A tyrosine stands out on the helical face of this target, a cytochrome c from Alcaligenaceae, offering a binder both a ring to lean on and a hydroxyl to hydrogen-bond with.

Target sequence: MRKFGTLALAGALLAGLSLPGHAQFRDPQAAVKYRASTMVLLGAHFGRLAPVARKEAPFEQAAVQANVDVVKMLADLPWAAYAPGYEGGEARGDVWTNRDGFRKATEGFQAAVRQLDDAAQAGDFDAFRVAFGKVGQSCKACHDAFRVKK

Starting binder, a 69-residue minibinder: MRERYEKLFSLFTKEELKDFRTVLEVQLEMAEAGKYPISPEEREELIAQLEEALEVIEEFIEEAEEEEQ

A model of the two together, with the target as the first chain:
Amino acid sequence: MRKFGTLALAGALLAGLSLPGHAQFRDPQAAVKYRASTMVLLGAHFGRLAPVARKEAPFEQAAVQANVDVVKMLADLPWAAYAPGYEGGEARGDVWTNRDGFRKATEGFQAAVRQLDDAAQAGDFDAFRVAFGKVGQSCKACHDAFRVKK
Amino acid sequence: MRERYEKLFSLFTKEELKDFRTVLEVQLEMAEAGKYPISPEEREELIAQLEEALEVIEEFIEEAEEEEQ
């Protein structure tokens, strides 16, 4: 129990900050700022796993797990900032006109991240590579459908 | 609790720390304004944790900026 409390404090407190119900941002700019920063962090920490997945760096389970824990924490954060009323930034209007499509994309992404975490915890390099690819594919699919092109 | 934030932030670059500071600042603003659907006791704990995280992350950012000068 104390070990779970420790792990929950580091990850779940930050994840819990994004989990309480339907948080209300003060204004659309706060929501845009929050989700933009979260997406930058998510890309950076997920991208750090790419050399491992490509067999260009060794599969060091503890180091991989540390980065996967960051990705898992971040994967729960941005979605509240896409609630109705927070249009703007780099999000296409499709986020709001196609709520079912956006929800399915975000749920698919979160499921892929859970698979990545499961593989890292198991020390299963083959499963890790498969899950890494699925997370990457889900990022691209969501961005192609819901992010403005610049 | 401070040690855990230090361990987490050691995984971040200077620019990532600045991005995460933005996330924490928005979360603190929402918590202080009562925008999370949580009990008053949970809100007080959340605010305290966010304030500590912000204190620690500011220290990491300051050190990172000094090393680049």

Every structure here is computed, and every verdict on binding comes from a prediction rather than a measurement.

That tyrosine is the target's Y34. Its helix continues through S37, L41, H45 and R48, with V70 and M73 on a neighboring helix and a loop running through Q24, F25 and R26 on the other side. The binder lays its second helix along this face, with its first helix near M73 and the loop after its second helix near Q24. Each round is judged against the working design, the best one up to that point.

## Round 1: E29L

With E29L, the binder is predicted to be much weaker than the starting design. E29, on the second helix, forms a salt bridge with the target's R26, whereas leucine finds no lasting partner. The pose also shifts, costing the binder's D19 its hydrogen bond to the target's S37. The charge pair may help hold the helix in register. The swap is dropped.

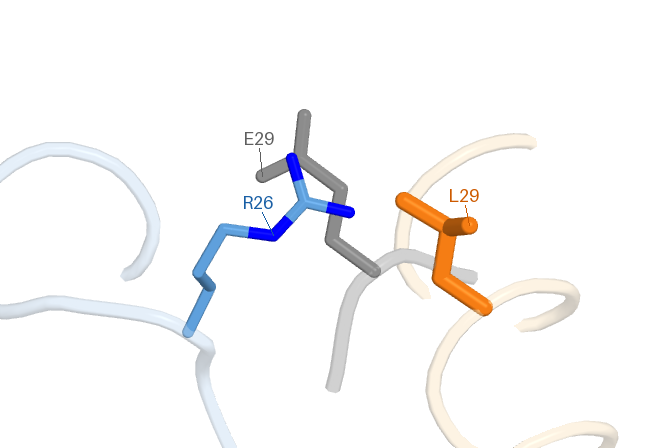
E29L beside the target's R26, with the old side chain in gray, the new one in orange and target residues in blue. Each close-up shows one of several predicted models, with close polar atoms joined by dashes; the discussion ignores those that don't recur across predictions.

## Round 2: L8M, F12W, L24V

The model estimates that L8M, F12W and L24V together sharply diminish binding. In the working design, L8 rests on the target's M73, F12 sits among L41, H45 and V70, and L24 grazes L14. The variant cannot be placed with confidence. Tryptophan may be too large for the F12 site, but the swaps cannot be judged separately, and none is kept.

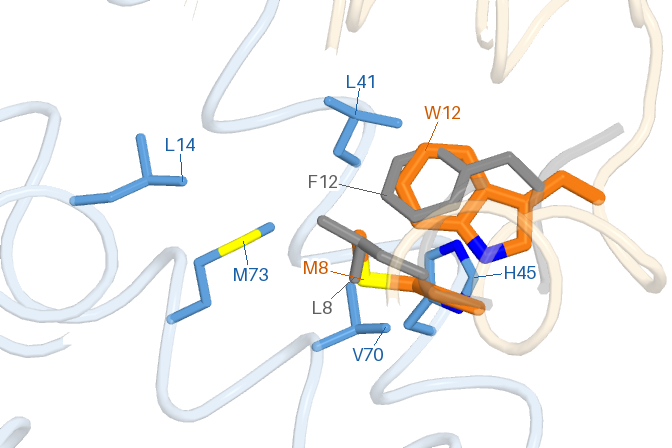
F12W and L8M, with the target's L14, L41, H45, V70 and M73.

## Round 3: Y36T

Following Y36T, the binder is expected to grip the target more tightly. The tyrosine, in the loop after the second helix, lies against the target's A23, while threonine only brushes L17. The contacts do not explain the gain, though a smaller residue may let the two loops settle together. T36 enters the working design.

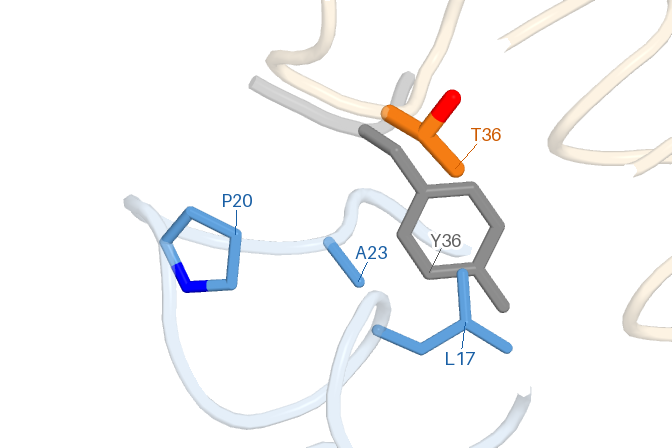
Y36T, with the target's L17, P20 and A23.

## Round 4: V23W

For V23W, the model expects binding to fall steeply. V23 sits in the middle of the second helix against the target's Y34, and with tryptophan there no reliable pose emerges. The likely reason is that closely paired helices leave no room for an indole ring. Valine stays.

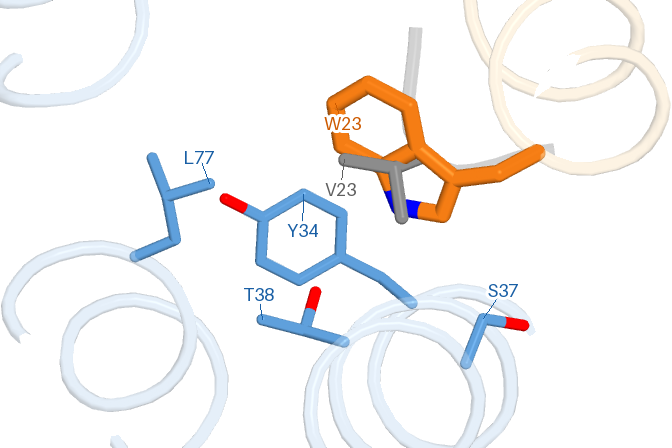
V23W, with the target's Y34, S37, T38 and L77.

## Round 5: F20L

Carrying F20L, the binder is predicted to be about as strong as the working design. F20, on the second helix, reaches the target's L41 and M73. Leucine keeps only L41, while the binder's V23 picks up contact with S37. A hydrophobic side chain seems sufficient here without being aromatic, but with nothing gained, F20 remains.

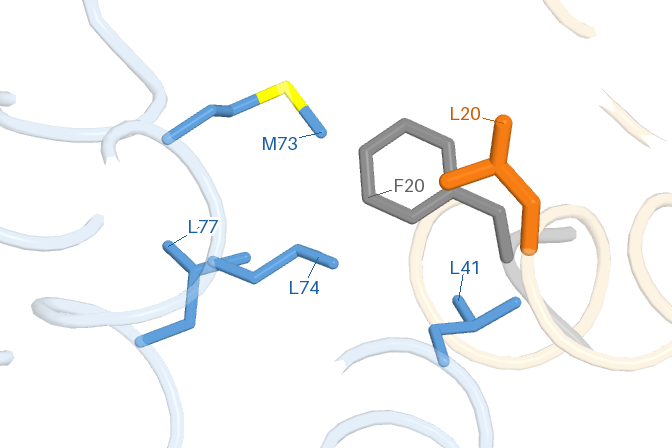
F20L, with the target's L41, M73, L74 and L77.

## Round 6: M30Y

The M30Y binder comes out far weaker in the prediction. Near the end of the second helix, methionine fits against the target's L17, Q24 and F25. Tyrosine meets A23 and Q24 instead, and the binder also loses K35's contact with Q24 and D19's hydrogen bond to S37. A rigid ring probably cannot follow this loop as a flexible chain does. The swap is discarded.

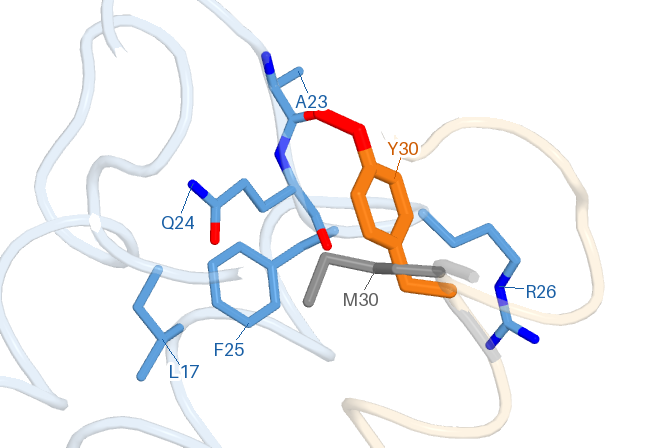
M30Y, with the target's L17, A23, Q24, F25 and R26.

## Round 7: K35R

The model estimates that K35R boosts binding. Lysine, in the binder's loop, simply rests on the target's Q24. Arginine keeps that contact, extends to R26 and hydrogen-bonds to the backbone of Q24, and the two main chains now bond there as well. Since the charge is unchanged, the gain plausibly comes from the guanidinium group's reach and hydrogen bonding. R35 is carried forward.

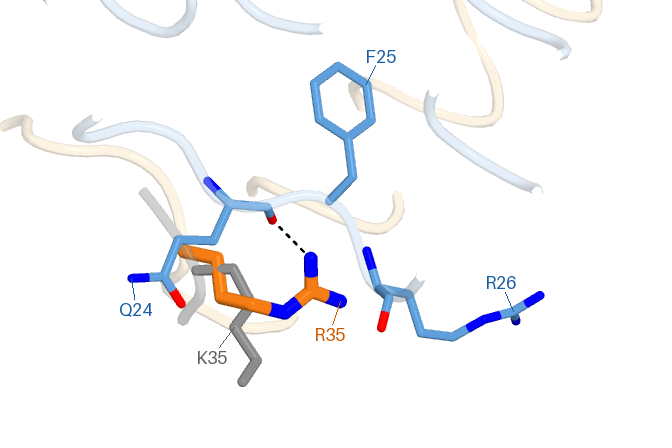
K35R, with the target's Q24, F25 and R26.

## Round 8: I38M

After I38M, the binder should hold the target about as tightly as before, by prediction. Isoleucine at this loop position only skims the target's G16, and methionine makes no consistent contact. There appears to be little at stake for either side chain, and I38 stays.

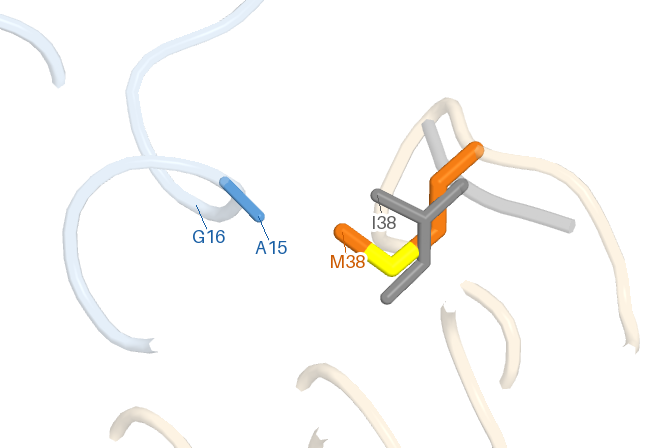
I38M, with the target's A15 and G16.

## Round 9: Y5E, F12N, L50F

For Y5E, F12N and L50F together, the model expects a large drop in binding. Beforehand, Y5 lies on the target's L9, F12 covers L41, H45 and V70, and L50 just reaches L13. Afterwards the pose is too uncertain to read. A small polar asparagine would be a poor cover for that largely hydrophobic patch, though either companion swap could share the blame. All are dropped.

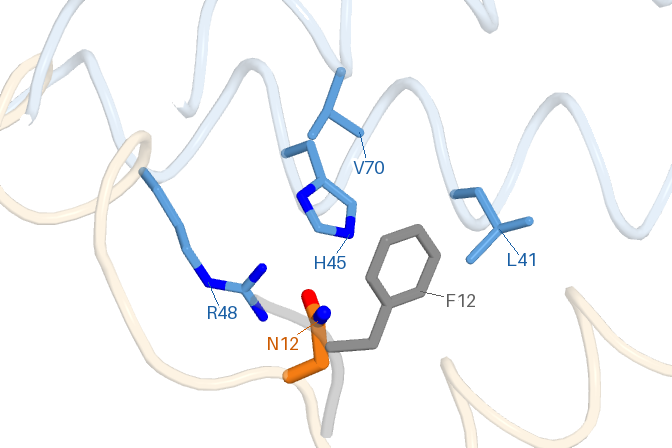
F12N, with the variant laid onto the earlier design's pose, beside the target's L41, H45, R48 and V70.

## Round 10: Y5M, E16N, F20L

Carrying Y5M, E16N and F20L, the binder is probably much weaker, the model says. M5 keeps the contact with the target's L9, and L20 again holds L41 without M73. E16, early in the second helix, hydrogen-bonds to the target's H45 and forms a salt bridge with R48. Asparagine trades these for a hydrogen bond to R48.

Because F20L alone was neutral in an earlier design, the lost charge pair is a reasonable suspect, although the binder's R35 also loses its main-chain bond to Q24. The working design is unchanged.

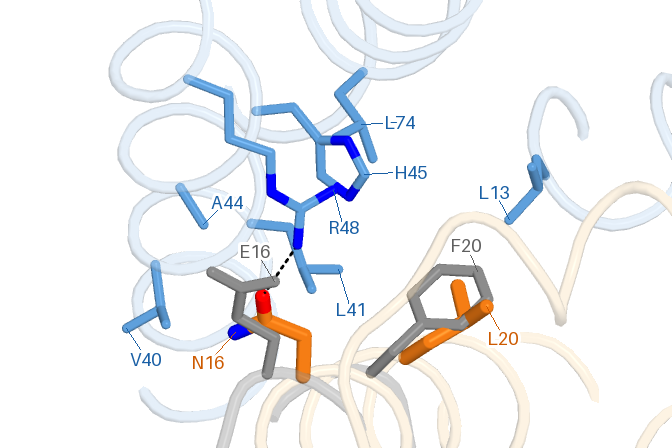
E16N and F20L, with target residues including L41, A44, H45, R48 and L74.

## Round 11: R4Y, L8Y, E16L

With R4Y, L8Y and E16L, the predicted binder is far weaker than the working design. On the first helix, position 4 moves from the target's T6 to F4, and Y8 gains a hydrogen bond to D69. L16 still lies on the target's L41 and A44 but cannot bond with H45 or R48. This again suggests that position 16 needs its carboxylate, without isolating it. None of the swaps is kept.

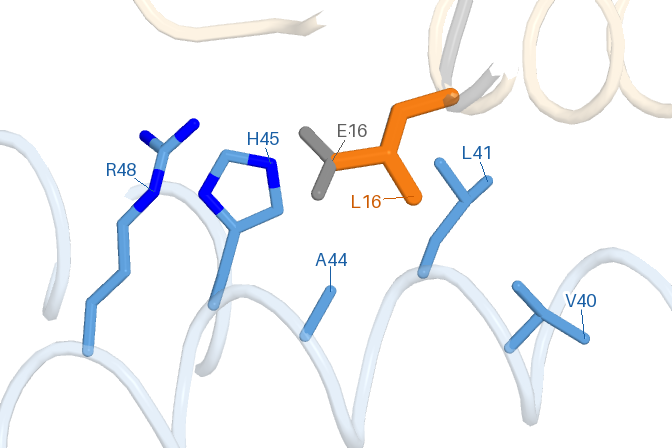
E16L, with the target's V40, L41, A44, H45 and R48.

## Round 12: R4K

The model estimates that R4K diminishes binding. Arginine lies against the target's T6, which lysine hardly reaches, and the binder's neighboring Y5 lets go of L9. Charge is conserved, so arginine's broader, flatter tip may be what steadies this end of the first helix. R4 is retained.

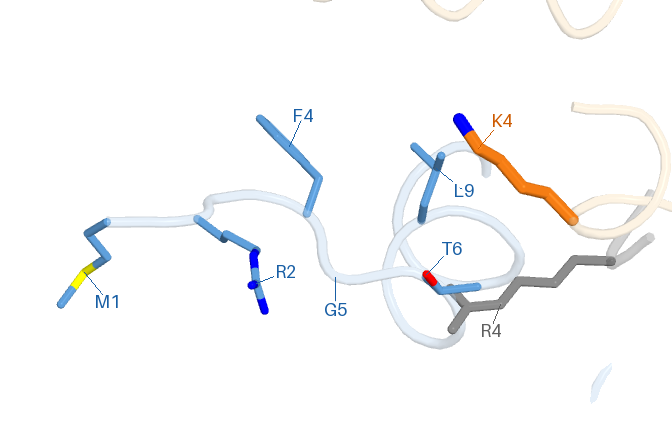
R4K, with target residues including F4, G5, T6 and L9.

## Round 13: D19N, E29I, L50Y

Following D19N, E29I and L50Y, the binder is expected to bind far less tightly. N19 reproduces aspartate's contacts with the target's S37, V40 and L41, hydrogen bond included. I29 and Y50 lose what were only faint contacts with the target's R26 and L13, and the binder's M30 leaves L17. These modest changes do not account for so large a fall, though E29I echoes the earlier loss of that acid. The set is dropped.

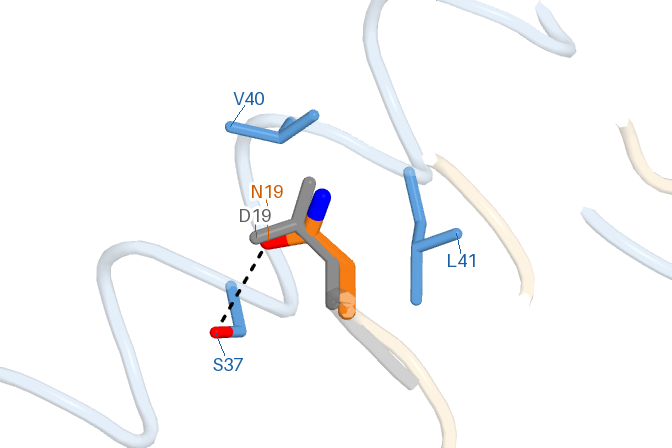
D19N, with the target's S37, V40 and L41.

## Round 14: T22Y

For T22Y, the model expects binding to hold roughly steady. Threonine, on the second helix, touches the target's K33, and tyrosine adds Y34. The binder's F20 gains L74, but D19's hydrogen bond to S37 goes, along with some packing by Y5 and E16. Gains and losses appear to cancel, and T22 stays.

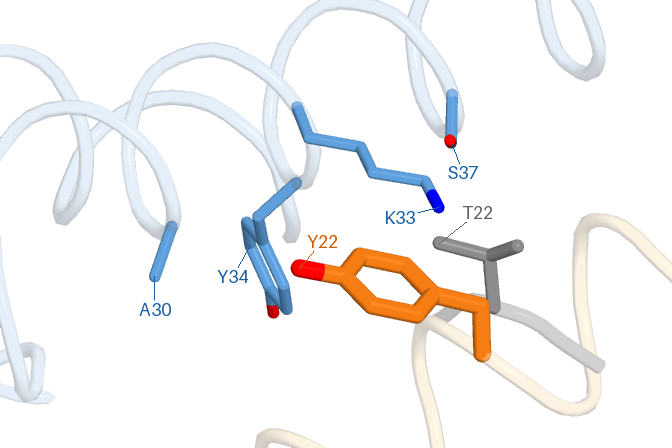
T22Y, with the target's A30, K33, Y34 and S37.

## Round 15: L8F

Carrying L8F, the binder is predicted to be weaker than the working design. Phenylalanine sits more firmly than leucine on the target's V70 and M73, yet the binder's D19 comes away from S37. Extra bulk on the first helix may lever the second out of place, so a fuller local contact need not help overall. Leucine is kept.

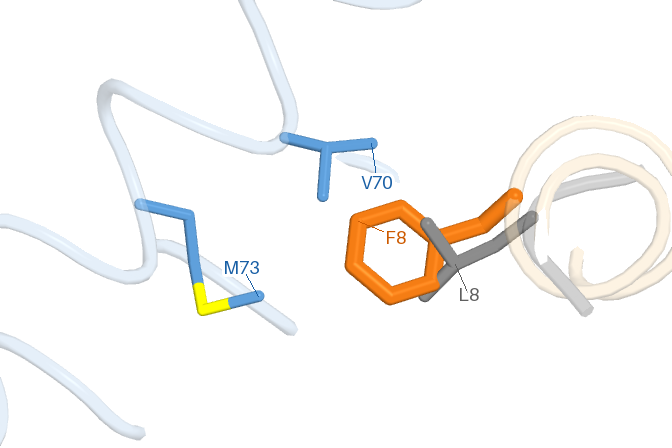
L8F, with the target's V70 and M73.

## Round 16: D19Y, V26I, M30I

With D19Y, V26I and M30I, all on the second helix, the binder is predicted to be stronger. Y19 gives up the hydrogen bond to the target's S37 but still covers S37, V40 and L41. I26 adds the target's K33 to valine's contacts with F25 and Y34, and I30 keeps Q24 and F25 while exchanging L17 for L19.

Better hydrophobic packing may outweigh the losses, which include a hydrogen bond from the binder's R35 to Q24. No single swap can take the credit, and all three join the working design.

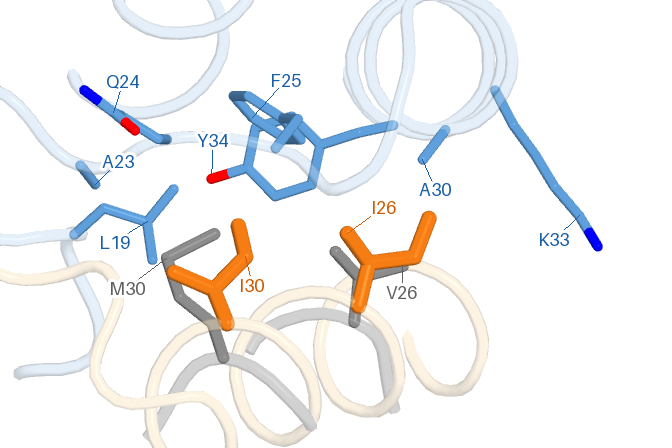
V26I and M30I, with target residues including L19, Q24, F25, K33 and Y34.

## Round 17: L8E, Y19F, E29K

The model estimates that L8E, Y19F and E29K greatly diminish binding. F19 matches tyrosine's contacts, but E8 leaves the target's M73 for L14, and K29 loses the salt bridge to R26. An acid on a hydrophobic patch and a lysine facing an arginine are both plausible causes. The swaps are discarded.

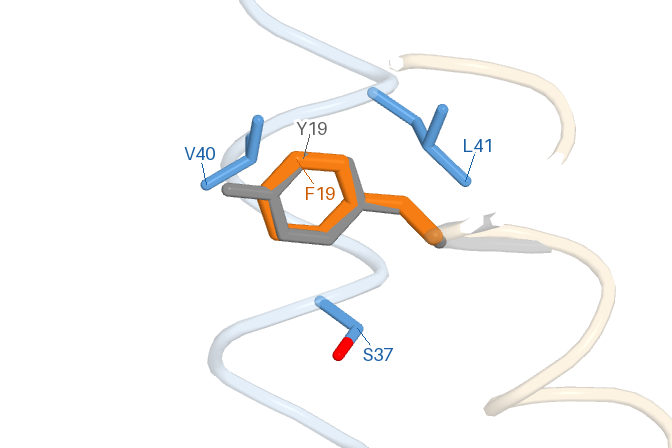
Y19F, with the target's S37, V40 and L41.

## Round 18: L8Q, E16A, L50M

Following L8Q, E16A and L50M, the binder is expected to hold the target much less tightly. Q8 moves from the target's M73 to T6. A16 scarcely reaches L41 and H45 and forfeits glutamate's bonds to H45 and R48. M50, on the third helix, gains contact with the target's L13, which apparently cannot offset those losses. The working design stands.

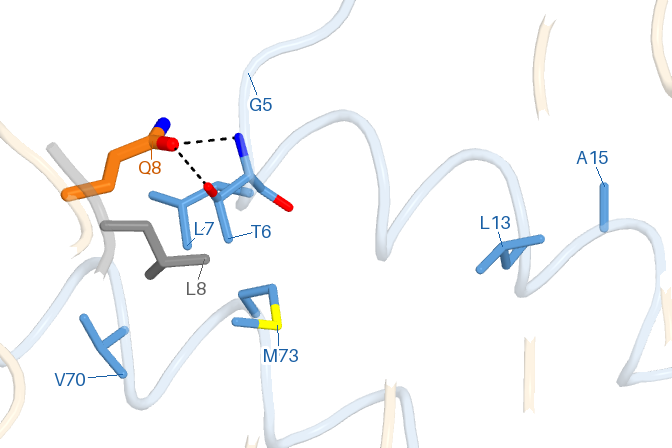
L8Q, with target residues including T6, L13, V70 and M73.

## What this target wants

The best design is the one from round 16, carrying D19Y, V26I, M30I, K35R and Y36T. It is predicted to bind far better than the start, with a confidently modelled interface.

Final sequence: MRERYEKLFSLFTKEELKYFRTVLEIQLEIAEAGRTPISPEEREELIAQLEEALEVIEEFIEEAEEEEQ

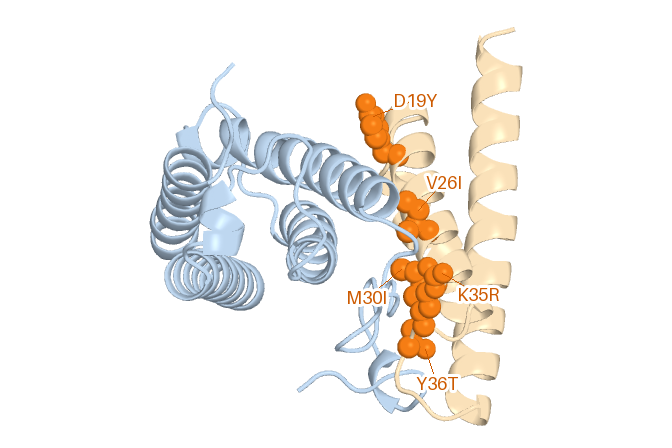
The whole final complex, with the target in pale blue, the binder in pale orange and side chains that differ from the start as orange spheres.

The predictions favor a snug hydrophobic strip on the binder. L8, F12 and F20 cover the target's L41, V70 and M73, with leucine also tolerated at position 20. A compact V23 lies against the target's Y34, to which the binder's Q27 hydrogen-bonds. Y19, I26 and I30, supported only as a set, extend the packing from the target's L41 to its F25.

They also favor an acid toward each end of the second helix, E16 for the target's H45 and R48, and E29 for R26. Every variant lacking either fares much worse, though only E29 was changed alone. The binder does better with arginine than lysine at both 35, beside the target's Q24, and 4, and with threonine than tyrosine at 36.

The main things to avoid are large rings at binder positions 8, 23 and 30, loss of either acid and, on the weaker evidence of combined swaps, polar residues at 8 or any replacement of F12.